# An antibody against the KH-like domain of Der

The surface covered by this antibody consists mainly of two helices and an adjoining proline-containing loop, with a little of a strand at one edge. It belongs to the KH-like domain of the GTPase Der from Orientia tsutsugamushi, and it mixes aromatic rings with charged and amide side chains.

Target sequence: KRVTTGTLNQWLAKAMSNSPLPFQSHGKRVKIKYCTQTKARPPTIKLFCNNIESIDESYKRYLINNFKLNFDIAAGVPVRLSFVKGK

Starting antibody Fv: VH: QVQLVQSGAEVKKPGSSVKVSCKASGYTFTNYGISWVRQAPGQGLEYLGIIKPGYGYTNYNEKFKGRVTITADKSTSTAYMELSSLRSEDTAVYYCARSTFGTVKGSSGFDVWGQGTMVTVSS VL: DVVMTQSPLSLPVTLGQPASISCRSSQSLLTYYGLTFLYWFQQRPGQSPRRLIYEVSNRDSGVPDRFSGSGSGTDFTLKISRVEAEDVGVYYCMQKTQGLPTFGQGTKLEIK

The two are predicted to dock like this:
Amino acid sequence: KRVTTGTLNQWLAKAMSNSPLPFQSHGKRVKIKYCTQTKARPPTIKLFCNNIESIDESYKRYLINNFKLNFDIAAGVPVRLSFVKGK
Amino acid sequence: QVQLVQSGAEVKKPGSSVKVSCKASGYTFTNYGISWVRQAPGQGLEYLGIIKPGYGYTNYNEKFKGRVTITADKSTSTAYMELSSLRSEDTAVYYCARSTFGTVKGSSGFDVWGQGTMVTVSS
Amino acid sequence: DVVMTQSPLSLPVTLGQPASISCRSSQSLLTYYGLTFLYWFQQRPGQSPRRLIYEVSNRDSGVPDRFSGSGSGTDFTLKISRVEAEDVGVYYCMQKTQGLPTFGQGTKLEIK
């Protein structure tokens, strides 16, 4: 399933509003700026971040599960997240 | 109808712990988060943390990390907040509030609140 | 952390007159796609907070249309076009963008 970039980013903003990103040790907080969908089968979402090495695995699972619920995707269908720095 | 009903008032001594319950009804418990917010007498609102019961995910205000534990029991649709090592400045009304799961169409942020639980910490 | 600053902190108003409450954030609340997670809550004496306004300007169901929210970026306003006795209480703004949710200090509205 392919989702428009506008709808995808409204989803991301609301998902992050509902579950705050964890505070990072050493003073840096992860910020996710926006995202795009790069593939539809399986759904693959590229997220643009200030720091890709610090994103907690439990937060990644939250985002995947929230995406599936929001876009009516079955629990067994893989969804891939790709975190990239910048832009 | 959507309701959050909290446990009754507590009086505690310094150094002890308190566990406040928040029973949800009228909606699918695992589709929403439960957040906890407190209010000291005559003061404003302070966020403590959240649980997403469907995933067991928790996130805490760093100010309270180490003293606050938030849990949920899916079979009873009940969330709990436990605060340990109590001090007099923890005297407050503790509220639970429902957080939207983040759907594109839903409103976000604390749409339903419990009635509050007064916790008094005194010797 | 985003600091939310309200003014005034105490607001005596004559019944039937308008009231305006300002909320300022220490950082812009704009997101890339225009959503702004700024909220207003009303707390009547002895009661739990009640959400009035979500996402800057959207009234919740059952909230009278004399309440309106506006603003963008760092500056936000709650207006009551004609204050009624039942409006007495404390009003809080809150932001909930992607970090820790934070509240303003509250504005106590009283009938003078």

Residues are numbered sequentially along each chain, without an antibody numbering scheme. Every verdict on binding is a prediction from a modeled interface, so neither structures nor outcomes are measured.

At the start, the light-chain loop CDR-L1 lies along the helix carrying target Lys14, and CDR-L3 follows the loop beyond it. Heavy-chain CDR-H2 reaches the other helix, around target Tyr62, while CDR-H3 touches both. Each variant is built on and compared with the reference, the best design so far, which is initially the starting antibody.

## The light-chain loops and CDR-H2

There is reason to expect that light-chain Phe37Tyr makes binding weaker. In the reference, the phenylalanine rests against target Ala13, Lys14 and Ser17. Tyrosine adds only a hydroxyl, but that group needs room and a hydrogen-bond partner, and this site may lack one or both. The variant yields no reliable model of the complex, so the explanation is tentative. Phenylalanine stays.

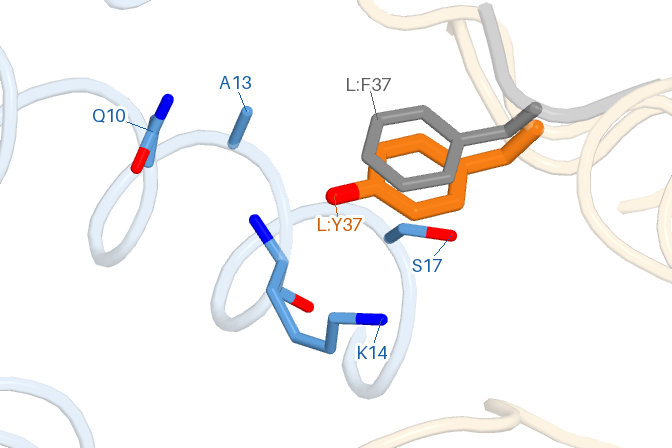
Light-chain Phe37Tyr is shown with the old side chain in gray, the new one in orange, and target Gln10, Ala13, Lys14 and Ser17 in blue. These views use one predicted model apiece and draw its polar contacts as dashes; only those that persist from model to model count as bonds in the text.

Against the reference, heavy-chain Tyr55Thr with light-chain Tyr32Arg/Lys96Asn is predicted to tie on binding. Threonine trades the tyrosine's contact with target Asn65 for packing on Ser58, Arg61 and Tyr62, with hydrogen bonds to Ser58 and Arg61. Light-chain Arg32 loses the ring's contact with target Lys33 and Tyr34, while light-chain Asn96 still bonds to the backbone of target Ser17. Gains and losses may cancel, and the reference stands.

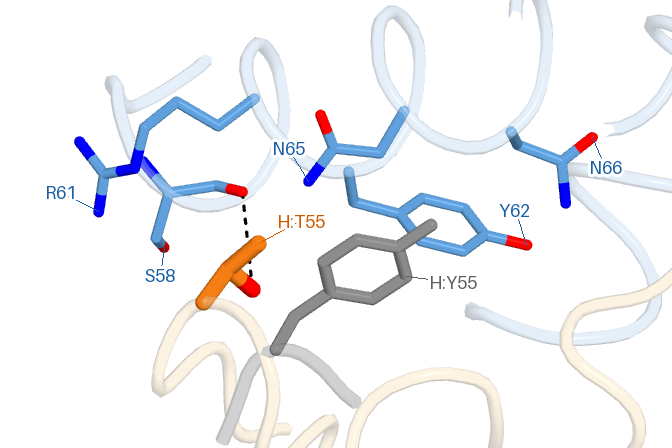
Heavy-chain Tyr55Thr appears beside target Ser58, Arg61, Tyr62 and Asn65.

## CDR-H3 and the region around target Lys14

For heavy-chain Gly102Gln/Lys105Tyr/Ser108Leu, the predicted outcome is essentially unchanged affinity. The original residues only graze the target. Now the glutamine lies against target Leu69, the tyrosine hydrogen-bonds to the backbone of Asn70, and the leucine meets Lys14. However, heavy-chain Thr100 and Phe101 lose their backbone bonds to target Asn18 and Asn66, perhaps offsetting the benefit. None of these changes is kept.

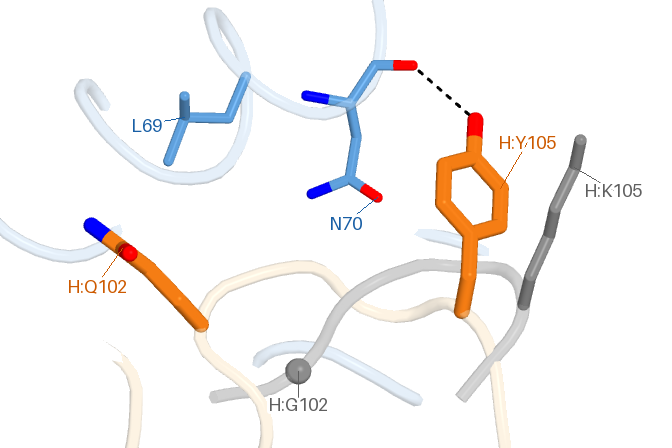
Heavy-chain Gly102Gln/Lys105Tyr is drawn near target Leu69 and Asn70, with the old binder laid onto the new pose.

If heavy-chain Tyr55Asp/Gly106Thr and light-chain Leu100Phe are applied, binding is expected to stay flat. The phenylalanine reaches target Pro20, Phe23 and Arg29, where leucine only brushes Pro20, but the short aspartate gives up packing on target Asn65. Threonine preserves the glycine's backbone hydrogen bond to target Lys14. This looks like an even exchange, and the reference remains.

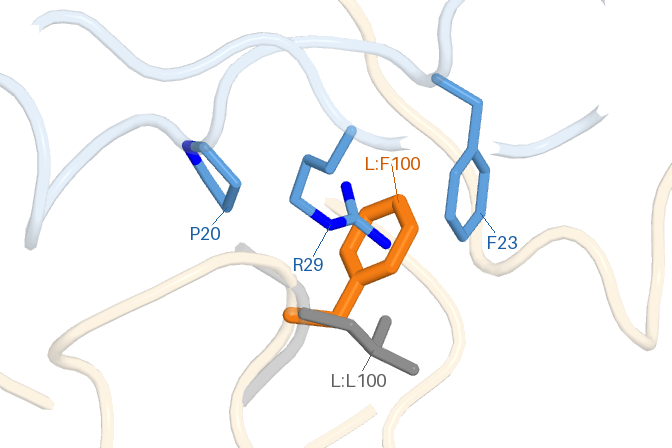
Light-chain Leu100Phe is shown with target Pro20, Phe23 and Arg29.

We can expect heavy-chain Ser99His/Ser108Asn with light-chain Thr97Gln to make binding neither stronger nor weaker. Replacing serines that scarcely reach the target, histidine and asparagine hydrogen-bond to target Asn18 and Ser17, respectively. Meanwhile, light-chain positions 97 and 98 lose their backbone pairing with target Ser17 and Leu21. The new polar contacts may merely replace the old, and the variant is set aside.

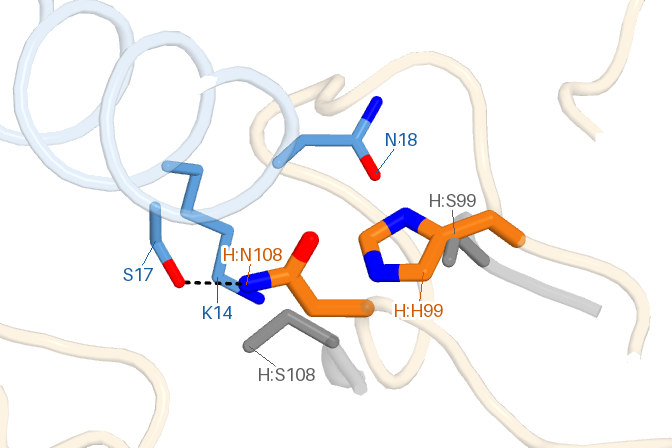
Heavy-chain Ser99His/Ser108Asn appears with target Lys14, Ser17 and Asn18.

Heavy-chain Gly102Pro alone comes out level with the reference in predicted binding. Where glycine makes only glancing contacts, the proline ring settles against target Lys14, Ala15 and Asn18. Proline also restricts the backbone, and neighboring heavy-chain Phe101 loses its backbone hydrogen bond to target Asn66, which may balance the added packing. The reference keeps glycine.

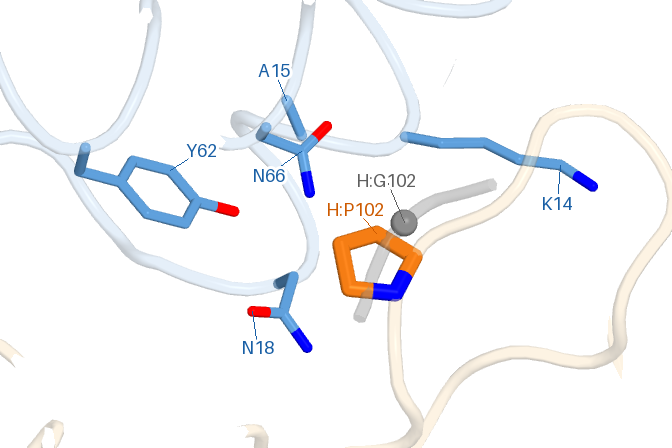
Heavy-chain Gly102Pro is drawn among target Lys14, Ala15, Asn18, Tyr62 and Asn66.

## CDR-H2 and the helix around target Tyr62

For heavy-chain Tyr55Val/Thr100Leu with light-chain Lys96Ser, the predicted outcome is a gain of affinity. Valine leaves the tyrosine's partner, target Asn65, to pack against Arg61 and Tyr62, and its backbone bonds to Arg61. Leucine exchanges a backbone bond to target Asn18 for nonpolar contact with Ala15, while serine gives up the lysine's bonds to target Ser17. Closer packing may outweigh the lost bonds, though no single change can take the credit. This variant becomes the reference.

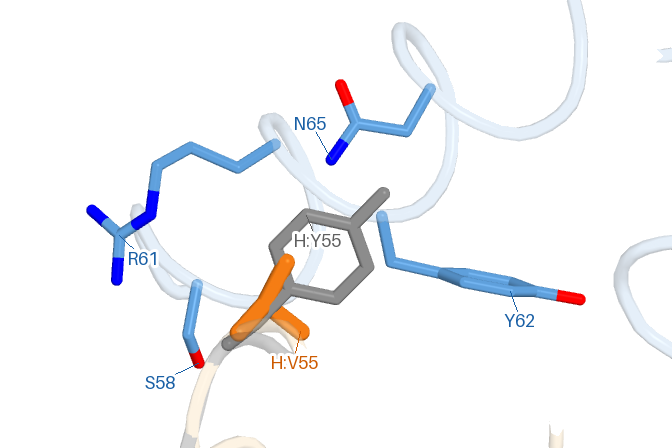
Heavy-chain Tyr55Val is shown by target Ser58, Arg61, Tyr62 and Asn65, with the old binder superimposed on the new pose.

With heavy-chain Val55Leu/Tyr57His/Phe101Arg applied, binding is predicted to go down. In the reference, heavy-chain Tyr57 hydrogen-bonds to the backbone of target Pro20 and lies against Pro22, Asp56, Ser58 and Tyr59. The smaller histidine instead bonds to target Ser19. Leucine retains target Tyr62 but loses Arg61, and arginine finds no lasting partner where phenylalanine skims target Asn66. Reduced packing is a plausible cause, and the changes are dropped.

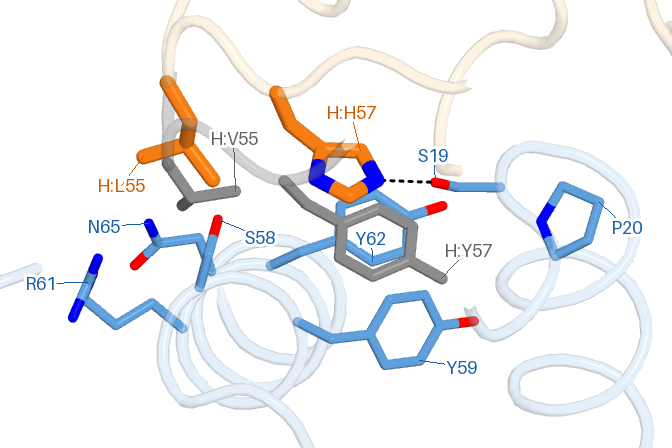
Heavy-chain Val55Leu/Tyr57His appears with target Ser19, Pro20, Tyr59, Arg61 and Tyr62.

There is reason to expect weaker binding from heavy-chain Tyr57Leu/Asn59Asp with light-chain Ser96Arg. Leucine still touches target Pro22 and Tyr59 but has no hydroxyl to offer Pro20. Aspartate turns a hydrogen bond with target Arg29 into a salt bridge, and arginine bonds to target Ser17 and Asn18, where serine has little contact. These additions apparently cannot repay what is lost, so the reference holds.

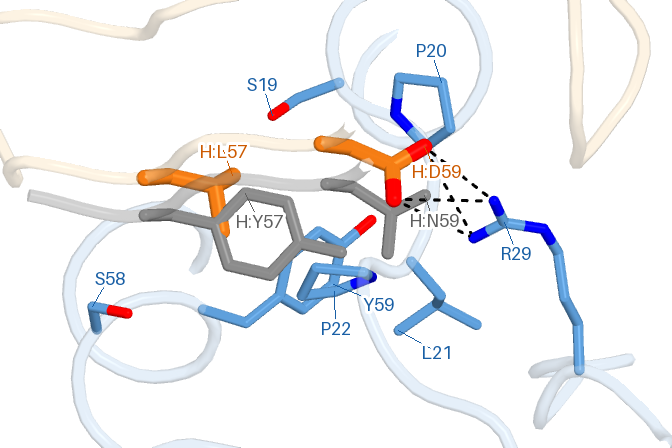
Heavy-chain Tyr57Leu/Asn59Asp is drawn with target Pro20, Pro22, Arg29 and Tyr59.

Against the reference, heavy-chain Tyr57Lys/Leu100Phe/Phe110Trp is predicted to lose heavily on binding. A flexible, charged lysine replaces the ring spanning target Pro20 and Tyr59. Bulk is added both at the leucine touching target Ala15 and at a phenylalanine with no stable target contact. The complex cannot be modeled with confidence, so lost packing and crowding remain conjectures. Nothing is carried forward.

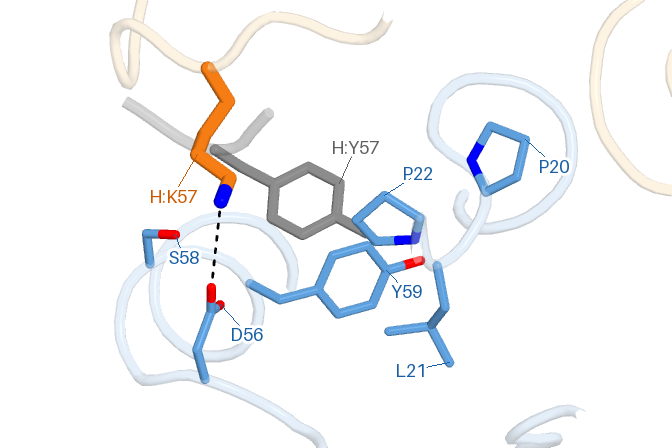
Heavy-chain Tyr57Lys is shown with target Pro20, Pro22, Asp56, Ser58 and Tyr59.

For heavy-chain Gly56Arg with light-chain Tyr32Asp/Leu100His, the prediction is a loss of affinity. Aspartate removes the ring that rests on target Tyr34, and heavy-chain Tyr57 slips away from target Asp56. The arginine and histidine, like the residues they replace, only skim the surface. Packing seems to be lost without compensation, and the reference is unchanged.

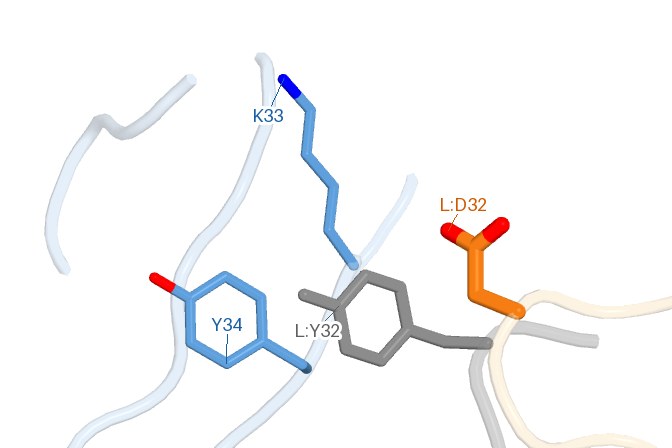
Light-chain Tyr32Asp appears beside target Lys33 and Tyr34.

If heavy-chain Val55Asn and light-chain Tyr33Ser/Leu100Val are introduced, binding is expected to fall. Asparagine abandons the valine's site on target Arg61 and Tyr62 and bonds to the backbone of Leu69. Serine loses the tyrosine's packing on target Gly6 and Asn9, and light-chain Val100 loses even the leucine's faint contacts. The antibody sits differently in this model, making the cause hard to assign. The variant is discarded.

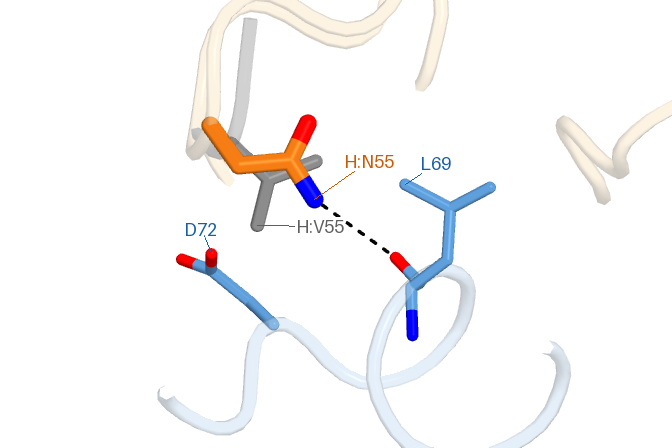
Heavy-chain Val55Asn is drawn near target Leu69 and Asp72, with the old binder laid onto the new pose.

Heavy-chain Tyr57Ala/Thr103Asn/Val104Pro can be expected to make binding much weaker. Of the tyrosine's broad footprint, alanine retains only target Ser58. Asparagine loses the threonine's packing on target Leu69. Proline, which has no backbone NH, keeps the valine's hydrogen bond to target Lys14 but loses that to Asn70. Weakening both loops at once may explain the large drop, and the reference stays.

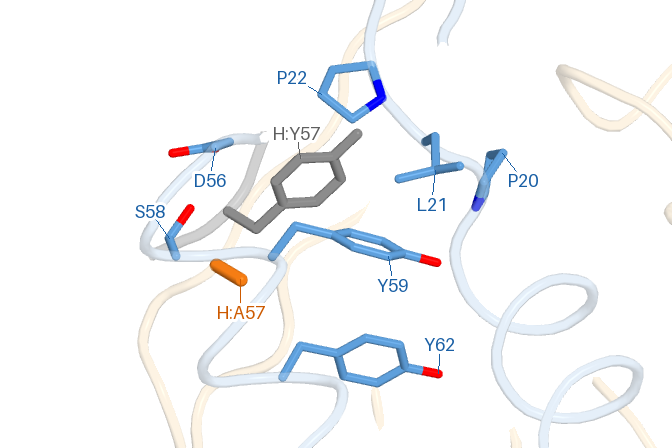
Heavy-chain Tyr57Ala is shown with target Pro20, Pro22, Asp56, Ser58 and Tyr59.

## The heavy-chain loops across both helices

Against the reference, heavy-chain Leu100Thr/Gly102Pro with light-chain Leu100His is predicted to win on binding by a wide margin. Threonine gives up target Ala15 and recovers the backbone bond to Asn18. Proline, replacing a loosely contacting glycine, fits against target Lys14, Ala15, Asn18 and Tyr62, with backbone bonds to Asn66 and Asn70. Histidine, like leucine, only brushes target Pro20 and Arg29.

Proline may brace the loop between the helices, but it only ties when placed alone in the starting antibody, so any benefit appears to depend on its surroundings. All three changes enter the new reference.

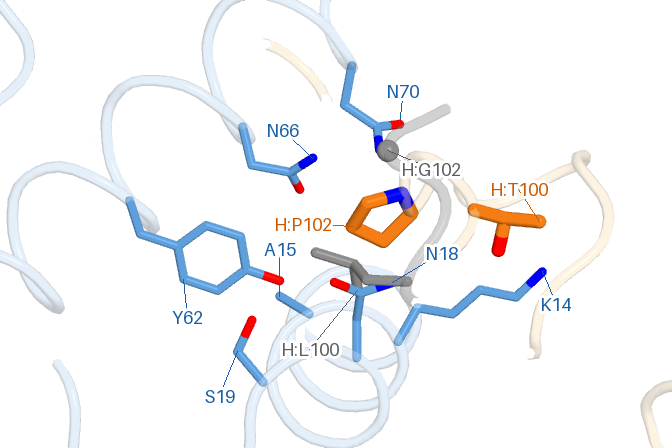
Heavy-chain Leu100Thr/Gly102Pro appears among target Lys14, Ala15, Asn18, Tyr62, Asn66 and Asn70.

For heavy-chain Val55Tyr, the predicted outcome is about the same affinity. Tyrosine keeps the valine's contacts with target Arg61 and Tyr62 and adds Ser58 and Asn65. Nearby, however, heavy-chain Lys52 and Asn59 lose hydrogen bonds to target Asn18 and Leu21. Either side chain seems acceptable in this setting, and valine is retained.

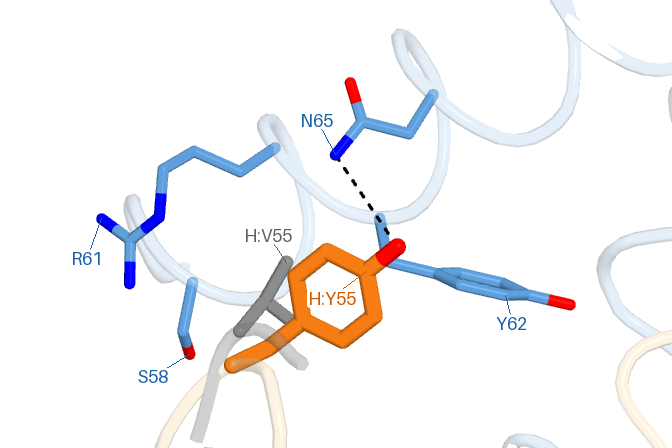
Heavy-chain Val55Tyr is drawn with target Ser58, Arg61, Tyr62 and Asn65.

If heavy-chain Gly106Leu is applied, predicted binding goes down. The glycine's backbone hydrogen bond to target Lys14 disappears, as does that from heavy-chain Pro102 to target Asn66. Threonine preserves the Lys14 bond in an earlier variant, so the trouble may be leucine's particular size and shape, rather than a strict need for glycine. The change is not kept.

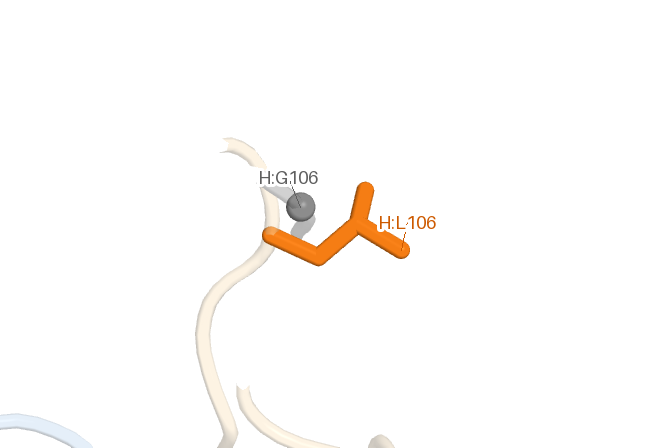
Heavy-chain Gly106Leu is shown with no target residue close enough to draw.

There is reason to expect that heavy-chain Ser99Val makes binding stronger. Both side chains barely reach target Asn18, so direct contact does not explain the result. Elsewhere, light-chain Tyr39 gains a hydrogen bond to target Asn18 as heavy-chain Lys52 loses its own, and heavy-chain Val55 and Phe101 gain packing on target Ser58 and Tyr62, respectively. Valine may act indirectly by shaping the base of CDR-H3. This variant becomes the reference.

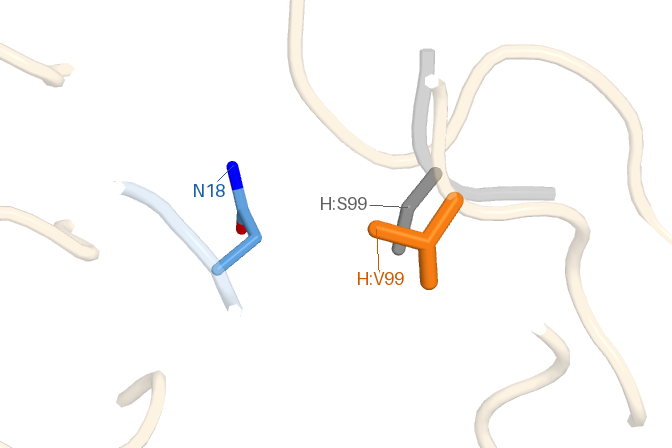
Heavy-chain Ser99Val appears beside target Asn18.

## The interface as a whole

The best design carries heavy-chain Tyr55Val/Ser99Val/Gly102Pro and light-chain Lys96Ser/Leu100His. It is predicted to bind far better than the start, and its interface is modeled with confidence.

Final sequence: VH: QVQLVQSGAEVKKPGSSVKVSCKASGYTFTNYGISWVRQAPGQGLEYLGIIKPGVGYTNYNEKFKGRVTITADKSTSTAYMELSSLRSEDTAVYYCARVTFPTVKGSSGFDVWGQGTMVTVSS VL: DVVMTQSPLSLPVTLGQPASISCRSSQSLLTYYGLTFLYWFQQRPGQSPRRLIYEVSNRDSGVPDRFSGSGSGTDFTLKISRVEAEDVGVYYCMQSTQGHPTFGQGTKLEIK

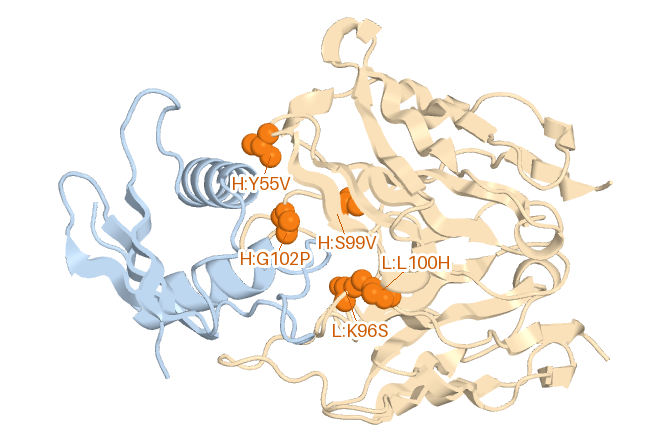
The whole final complex shows the target in pale blue, the binder in pale orange, and side chains that differ from the start as orange spheres.

The predictions favor a binder that holds both helices and the adjoining loop. Heavy-chain position 57 is best served by tyrosine, whose ring packs around target Tyr59 while its hydroxyl reaches the Pro20 backbone. Every variant replacing it fares worse, although each carries other changes too. Heavy-chain position 55 accepts valine or tyrosine against target Arg61 and Tyr62.

In CDR-H3, the models favor compact residues: heavy-chain Val99, Thr100 and Pro102 in combination, with Val104 and Gly106 presenting their backbones to target Lys14. That lysine also pairs with acidic light-chain Glu55 and lies against the nonpolar ring of light-chain Phe37. Polar light-chain Tyr39 and Ser96 bond to target Asn18, while aromatic light-chain Tyr32 and Tyr33 cover the rim.

The predictions argue against tyrosine at light-chain position 37, against leucine at heavy-chain position 106 and, less directly, against swapping the rim tyrosines for small polar residues. They give little reason to add a larger side chain when its new contacts come at the expense of existing backbone hydrogen bonds.